A binder at this site on the small, acid-soluble spore protein H of Bacillaceae faces a mixed chemical problem. Nonpolar side chains lie among glutamates, amides and backbone groups, so covering the former means accommodating the hydrogen-bonding needs of the latter. The binder is an antibody Fv, with residues numbered sequentially along each chain shown. All structures and binding effects here are computed, and none is measured.

The target sequence is MRQEVIIIDIQRAQEIMNATNKINVHYRGIPVYLQEVHTNTKTATILPLDELNNEQVVDLDGLFETGP

The starting design is VH: EVQLVESGPALVKPTQTLTLTCSFSGFSLNTDDVGVSWIRQPPGKALEWLALIAQIMDKDYITYSSSLKTRLTISKDTSKSQVVLTMTNMDPVDTATYYCARFEKGGGRRSDFFDLWGRGTLVTVSS VL: QPVLTQPPSASGTPGQRVTISCSGSSSNIGLYQVSWYQQVPGTAPKLLIYGDDERASGVPDRFSGSKSATSASLAISGLQSEDEADYYCAATDSSRSFDRVFGGGTKLTVL

Folding the sequences together gives this model.
């Protein structure tokens, strides 16, 4: 079964961080919490949902939102 | 009204384990992006961050100062509105005022800041 | 040897404008927002600025924060005697396992 994936740009990433509902974000197929977006470097700080103490700075291009 | 109060021993001998309790009111640790952090300050010296505990996606988010992490454990008891820090193998260089503070992640900017602080408790490590 | 470098002291006379710098790197101030704390001697720190430039509730508008590249600055205009305190910047540092780090502090003297 295929889920629809939506590319996350800088503006959408900021919306996700401000949202009151939980929006599903993936980094290269791994579910993550989007902690911060770094607009100047086009990167983000993410936390894998199964390993919250494994913070990473990743390229924004690797982030995808999964649809409802 | 939000308040945080530190409690624990004023005097600890070298090698002993320090246990500090942060009793707080006016907020809950069951809210995402809110937490409690411990920061210490040796007499006459700079602030040093130790640890924090918060909730992210209904899970505990716990992180420690990388230089001290093998000595630190932070936990919460939400039913008592308390956060507990333990620090093992105390040494005279660990003499400091220990603060607990409310940790918040800012909204759209996602800034980390410590918006409310307890009054601190002085812990002296001496024989 | 704090990760964030502040001048150890600063001074001014009442009514003047004083700035306190906080120098970091691309792994801290270059990525993460800065907060500033005031500590009157013998008391707990108090949040002044978060999000690089946002004043905390109850902080007078003569306190302002700014950031450029890997450096941050706290400015105090209309300096008053009660501003005599220690000032600390803080940020996250990705190169230190995402530690929260404070600057070494700046003792501000009002002459």
């Amino acid at each position: 079964m295929r889920q629809e994936v939506i590319i996350i740009d800088i503006q959408r990433a900021q919306e996700i961080m401000n949202a009151t509902n939980k929006i599903n974000v993936h980094y290269r197929g791994i579910p993550v919490y989007l902690q911060e977006v770094h607009t100047n470097t086009k990167t983000a700080t993410i936390l894998p949902l199964d390993e919250l103490n494994n913070e990473q700075v990743v390229d924004l291009d690797g982030l995808f939102e999964t649809g409802p | 009204e939000v308040q945080l109060v530190e409690s624990g021993p004023a005097l600890v001998k070298p090698t002993q384990t320090l246990t500090l309790t942060c009793s707080f009111s006016g907020f809950s640790l069951n809210t995402d992006d809110v937490g409690v952090s411990w920061i210490r300050q040796p007499p006459g010296k700079a602030l040093e961050w130790l640890a924090l505990i918060a909730q992210i996606m209904d899970k505990d988010y716990i992180t420690y100062s990388s230089s001290l992490k093998t000595r630190l454990t932070i936990s919460k008891d939400t039913s008592k509105s308390q956060v507990v820090l333990t620090m093992t193998n105390m040494d005279p260089v660990d003499t400091a005022t220990y603060y607990c503070a409310r940790f918040e992640k800012g909204g759209g900017r996602r800034s980390d800041f410590f918006d409310l602080w307890g009054r601190g408790t002085l812990v002296t490590v001496s024989s | 040897q704090p990760v964030l470098t502040q001048p150890p002291s600063a001074s001014g006379t009442p009514g003047q404008r004083v700035t306190i710098s906080c120098s970091g790197s691309s792994s801290n101030i270059g990525l993460y927002q800065v907060s500033w704390y005031q500590q009157v001697p013998g008391t707990a720190p108090k949040l002044l600025i978060y999000g690089d430039d946002e004043r905390a509730s109850g902080v007078p508008d003569r306190f302002s924060g700014s950031k450029s590249a890997t450096s941050a600055s706290l400015a105090i205009s209309g300096l008053q005697s009660e501003d005599e305190a220690d000032y600390y910047c803080a940020a996250t540092d990705s190169s230190r396992s995402f530690d929260r780090v404070f600057g070494g502090g700046t003792k501000l003297t009002v002459l």

Trial 1 applies heavy-chain I56S+G108S to the starting design. I56 rests against target Y33, and the G108 backbone hydrogen-bonds to target N18. The predicted outcome is a large loss of binding. No reliable bound arrangement emerges. Serine may offer the tyrosine too little nonpolar surface or restrict the loop at 108, and the starting design remains the running best.

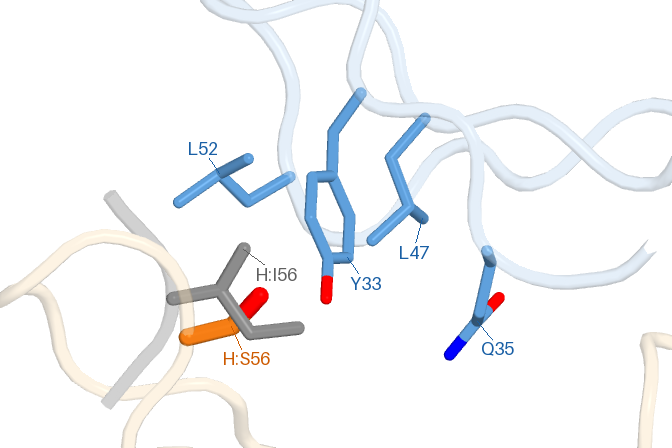
Heavy-chain I56S is shown near target Y33, Q35, L47 and L52, with the old side chain gray, the new one orange and target residues blue. These views use one predicted model apiece and draw its polar contacts as dashes; the discussion ignores those that don't recur across predictions.

Trial 2 introduces heavy-chain A54S+K59L+R109N+R110H. A54 has no steady contact, K59 meets target L52 and hydrogen-bonds to the L49 backbone, and R109 grazes target E36. R110 lies against target M17 and Q35 and hydrogen-bonds to Y33 and the M17 backbone. The computed effect is favorable for binding, and all four mutations enter the running best.

S54 still makes no steady contact, L59 retains only target L52, and H110 merely brushes target E36. However, N109 now fits against target M17 and V37 and hydrogen-bonds to the V37 backbone, while heavy-chain S111 gains a hydrogen bond to target E36. The short amide plausibly suits this strand better than a long arginine, although no mutation can be credited alone.

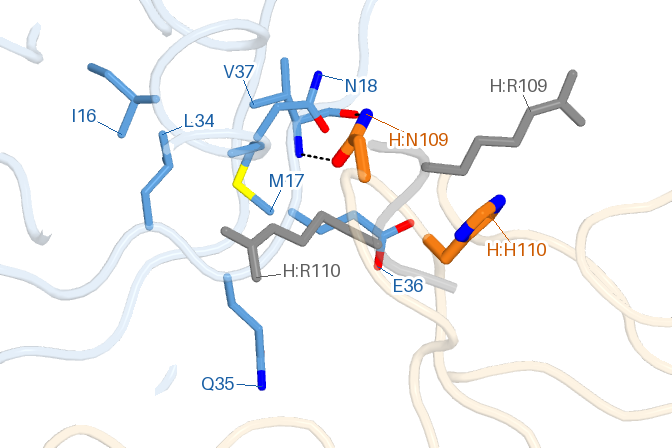
Heavy-chain R109N+R110H is shown with target M17, Q35, E36 and V37.

Trial 3 combines heavy-chain I56N+Y61R+N109Y with light-chain L31N. I56 contacts target Y33, Y61 covers target L47 and L52 and hydrogen-bonds to E55, and N109 holds target M17 and V37. L31 meets target H38, T41 and V57. This variant's modelled binding is far weaker than that of the running best. Its placement is uncertain, perhaps because polar groups replace three packing surfaces at once.

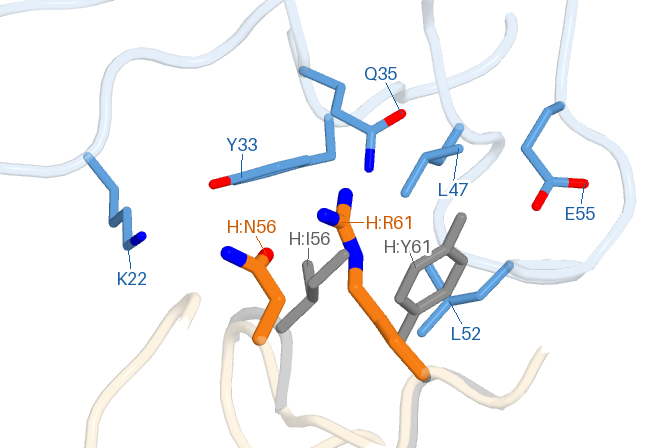
Heavy-chain I56N+Y61R is overlaid on the earlier pose near target Y33, L47, L52 and E55.

Trial 4 pairs heavy-chain D60S+S111G with light-chain G30Y+Y32F. D60 grazes target L52, while S111, the G30 backbone and Y32 hydrogen-bond to target E36, N40 and T45, respectively. Y32 also lies against target E36 and H38. In the prediction, these mutations appear to compromise binding severely. There is no dependable structure to inspect, but removing two hydrogen-bonding hydroxyls is a plausible cause.

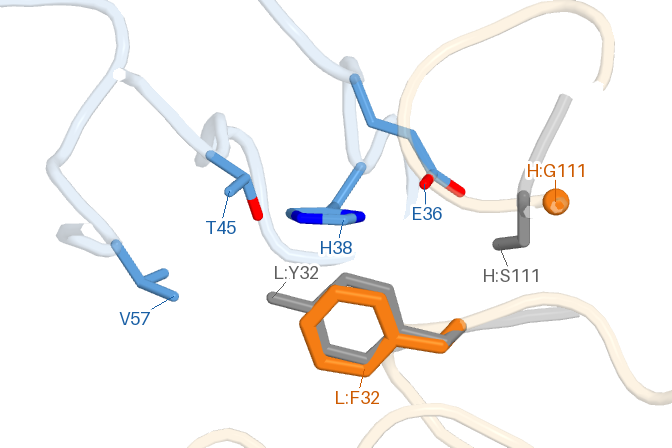
Light-chain Y32F and heavy-chain S111G are overlaid on the earlier pose near target E36, H38 and T45.

Trial 5 makes heavy-chain N109R+S111G, replacing the hydrogen-bond partners of target V37 and E36. With this pair, the binder is predicted to bind less tightly. R109 only skims target M17 and N18, G111 has no steady contact, and heavy-chain K105 loses its hydrogen bond to the target Q35 backbone. These bonds to consecutive target residues may therefore support one another.

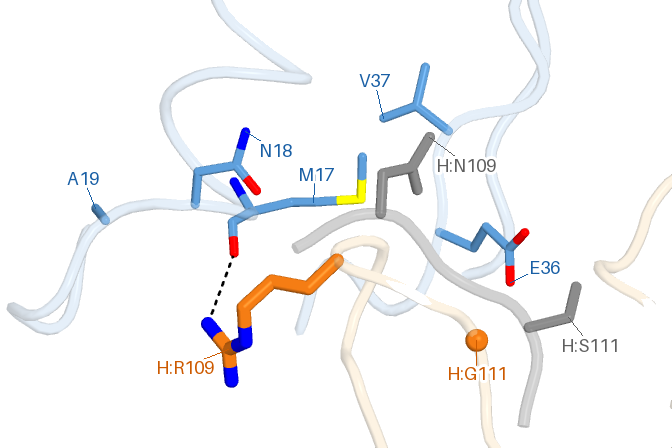
Heavy-chain N109R+S111G is shown with target M17, N18, E36 and V37.

Trial 6 joins heavy-chain I56V to light-chain F98M. I56 touches target Y33, and F98 spans target T45, E55, Q56 and V57. The computed outcome is a loss of binding. V56 keeps target Y33 and adds L47, and heavy-chain K105 gains packing against target Q35, but M98 retains only target E55 and Q56. The likelier cost is thus at 98, where a slender thioether replaces a broad ring.

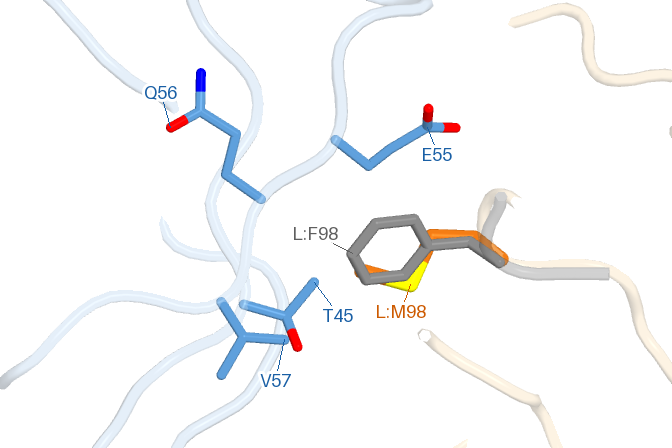
Light-chain F98M is shown with target T45, E55, Q56 and V57.

Trial 7 introduces heavy-chain L59K+K105R+N109R and light-chain T92L. L59 meets target L52, K105 and N109 hydrogen-bond to the target backbone at Q35 and V37, and T92 has no steady partner. The predicted effect is strongly unfavorable for binding. K59 hydrogen-bonds to the target L49 backbone, R105 and L92 make only glancing contacts, and heavy-chain H110 reaches target M17. R109 moves to target Y33 and the L34 backbone, suggesting a displaced loop whose new contacts do not repay those lost.

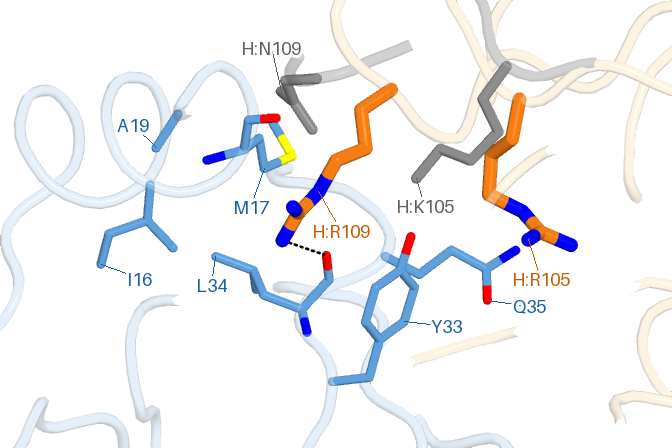
Heavy-chain K105R+N109R is shown near target M17, Y33, L34 and Q35, with the old binder overlaid on the new pose.

Trial 8 tests heavy-chain S111Y with light-chain F98L. S111 hydrogen-bonds to target E36, and F98 covers target T45 and E55 through V57. This variant's expected binding is much weaker than that of the running best. No pose can be trusted, though tyrosine may crowd the serine's position and leucine may cover less than phenylalanine.

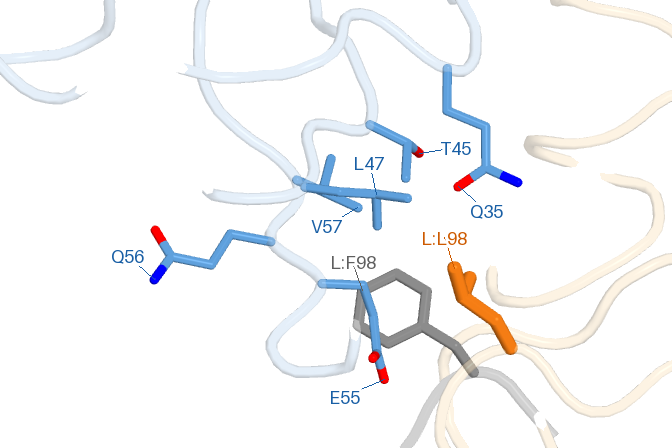
Light-chain F98L is shown with target T45, E55, Q56 and V57.

Trial 9 makes heavy-chain I56Q+L59H+K105W+S111K, at residues that contact target Y33, L52, Q35 and E36, respectively. The calculation indicates that these mutations greatly compromise binding, and it yields no convincing complex. Two nonpolar contacts become more polar and two hydrogen-bonding residues change shape, any of which could contribute.

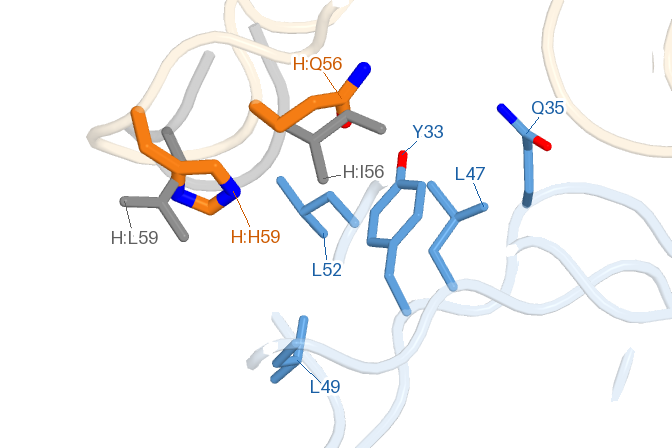
Heavy-chain I56Q+L59H is overlaid on the earlier pose near target Y33, L47, L49 and L52.

Trial 10 combines heavy-chain N109T with light-chain G30E. N109 engages target M17 and V37, and the G30 backbone hydrogen-bonds to target N40. With these mutations, the binder is expected to hold the target less tightly. T109 hydrogen-bonds to target E36 instead, E30 has no steady contact, and heavy-chain K105 loses its backbone partner at target Q35. Heavy-chain H110 gains contacts with target M17 and Y33, but these apparently do not compensate.

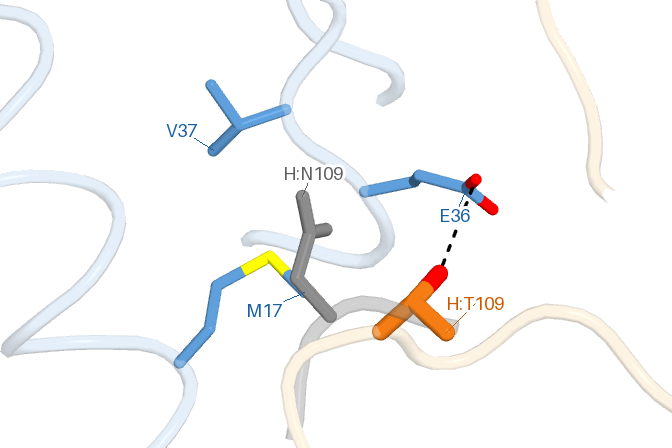
Heavy-chain N109T is shown with target M17, E36 and V37.

Trial 11 introduces light-chain L31F+F98L. L31 hydrogen-bonds through its backbone to target H38 and lies against H38, T41 and V57, while F98 covers the adjoining target patch, including T45 and V57. The predicted outcome is a large loss of binding, without a reliable pose. Both positions stay hydrophobic, which suggests that shape matters as well.

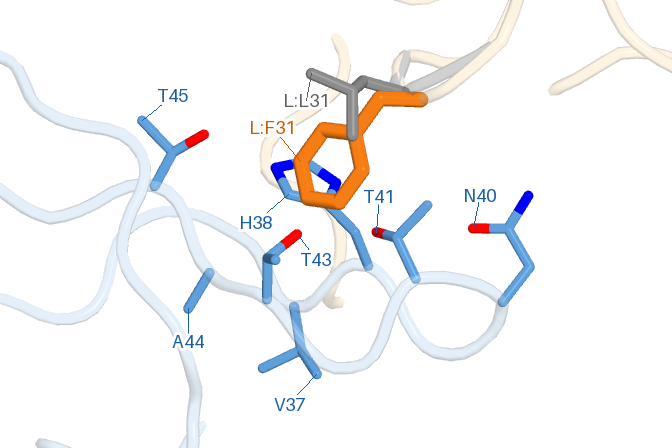
Light-chain L31F is overlaid on the earlier pose near target H38, N40 and T41.

Trial 12 couples heavy-chain G108M with light-chain L31A+Y32I+F98V. G108 brushes target M17 and N18, and the three light-chain residues together cover a target surface including E36, H38, T45 and V57. The modelled effect is highly unfavorable for binding. The variant cannot be placed confidently, plausibly because smaller light-chain side chains sacrifice packing and the tyrosine hydroxyl.

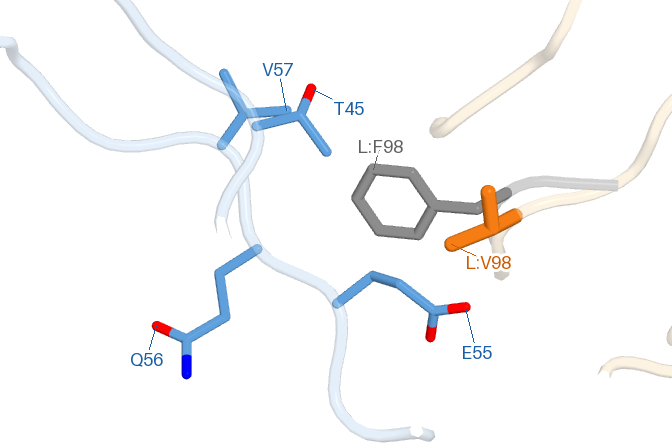
Light-chain F98V is overlaid on the earlier pose near target T45, E55, Q56 and V57.

Trial 13 makes light-chain Q33E+D99N. Q33 grazes target E36, and D99 has no steady contact. This variant's predicted binding is stronger than that of the running best, so both mutations are carried forward. The new residues remain just as peripheral, while heavy-chain K105 gains packing against target Q35. Relocating a negative charge may adjust the loops indirectly, but the contacts at the mutated positions do not explain the gain.

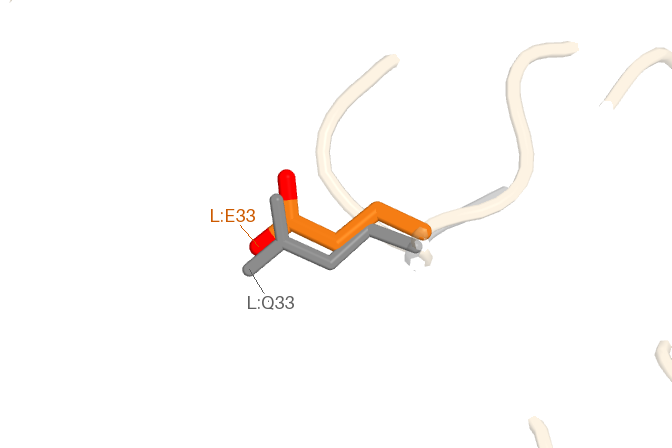
Light-chain Q33E is shown with no target residue close enough to be drawn.

Trial 14 combines heavy-chain D33E+N109K with light-chain E33S+F98L. Heavy-chain D33 grazes target Y33, and light-chain E33 grazes target E36. N109 engages target M17 and V37, and F98 covers target T45 and E55 through V57. In the model, the combination appears to compromise binding severely.

Heavy-chain E33 now rests on and hydrogen-bonds to target Y33, and heavy-chain D32 forms a salt bridge with target K22. Yet K109 makes only faint contacts, L98 retains only target E55, and heavy-chain Y61 loses that glutamate. These losses seem to outweigh the added polar interactions.

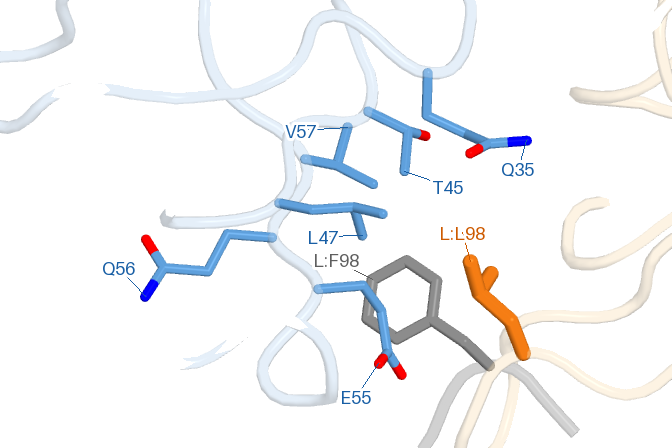
Light-chain F98L is shown with target T45, L47, E55, Q56 and V57.

Trial 15 introduces heavy-chain K105R+N109K+H110R+S111Y. K105, N109 and S111 hydrogen-bond to target Q35, V37 and E36, respectively, and H110 brushes target E36. With these mutations, the binder is predicted to bind far less tightly. R105 keeps target Q35 and adds a hydrogen bond to Y33, while R110 hydrogen-bonds to the target backbone at M17 and A19. However, K109 and Y111 lose the bonds to target V37 and E36, and heavy-chain Y61 loses packing against target E55. Light-chain E33 also comes close to target E36, probably adding repulsion between like charges.

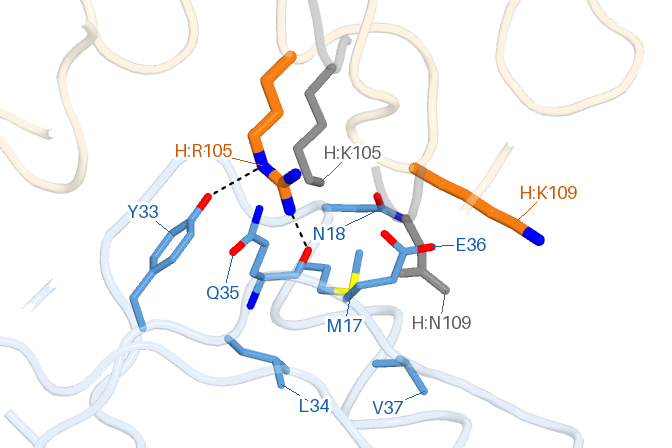
Heavy-chain K105R+N109K is shown with target M17, Y33, Q35, E36 and V37.

The overall best is the trial 13 design, carrying heavy-chain A54S+K59L+R109N+R110H and light-chain Q33E+D99N. It is predicted to bind far better than the starting design, with moderate confidence in its modelled interface.

Its sequence is VH: EVQLVESGPALVKPTQTLTLTCSFSGFSLNTDDVGVSWIRQPPGKALEWLALISQIMDLDYITYSSSLKTRLTISKDTSKSQVVLTMTNMDPVDTATYYCARFEKGGGNHSDFFDLWGRGTLVTVSS VL: QPVLTQPPSASGTPGQRVTISCSGSSSNIGLYEVSWYQQVPGTAPKLLIYGDDERASGVPDRFSGSKSATSASLAISGLQSEDEADYYCAATDSSRSFNRVFGGGTKLTVL

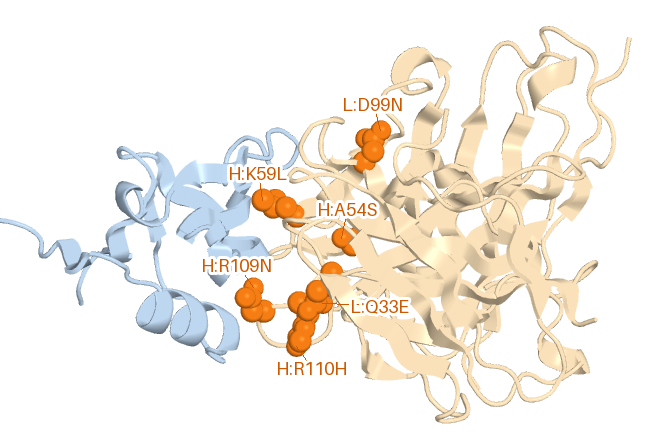
The whole final complex is shown with the target pale blue, the binder pale orange and side chains that differ from the start as orange spheres.

The predictions favor a binder that hydrogen-bonds along target Q35, E36 and V37, using lysine at heavy-chain 105, a small hydroxyl at 111 and a short amide at 109. Beside this strand, they favor nonpolar heavy-chain I56 and M57 against target Y33, heavy-chain L59 against target L52, and heavy-chain Y61, which both covers target L47 and L52 and hydrogen-bonds to E55. In the light chain, they favor leucine at 31 against target H38, tyrosine at 32 to hydrogen-bond with target T45, and a phenyl ring at 98 across target T45 and E55 through V57.

They disfavor combinations that put long cations at heavy-chain 109, remove or enlarge the serine at heavy-chain 111, make heavy-chain 56 polar, or replace the ring at light-chain 98, even when new contacts appear elsewhere. Because every trial changes several residues, these preferences for individual positions remain inferences.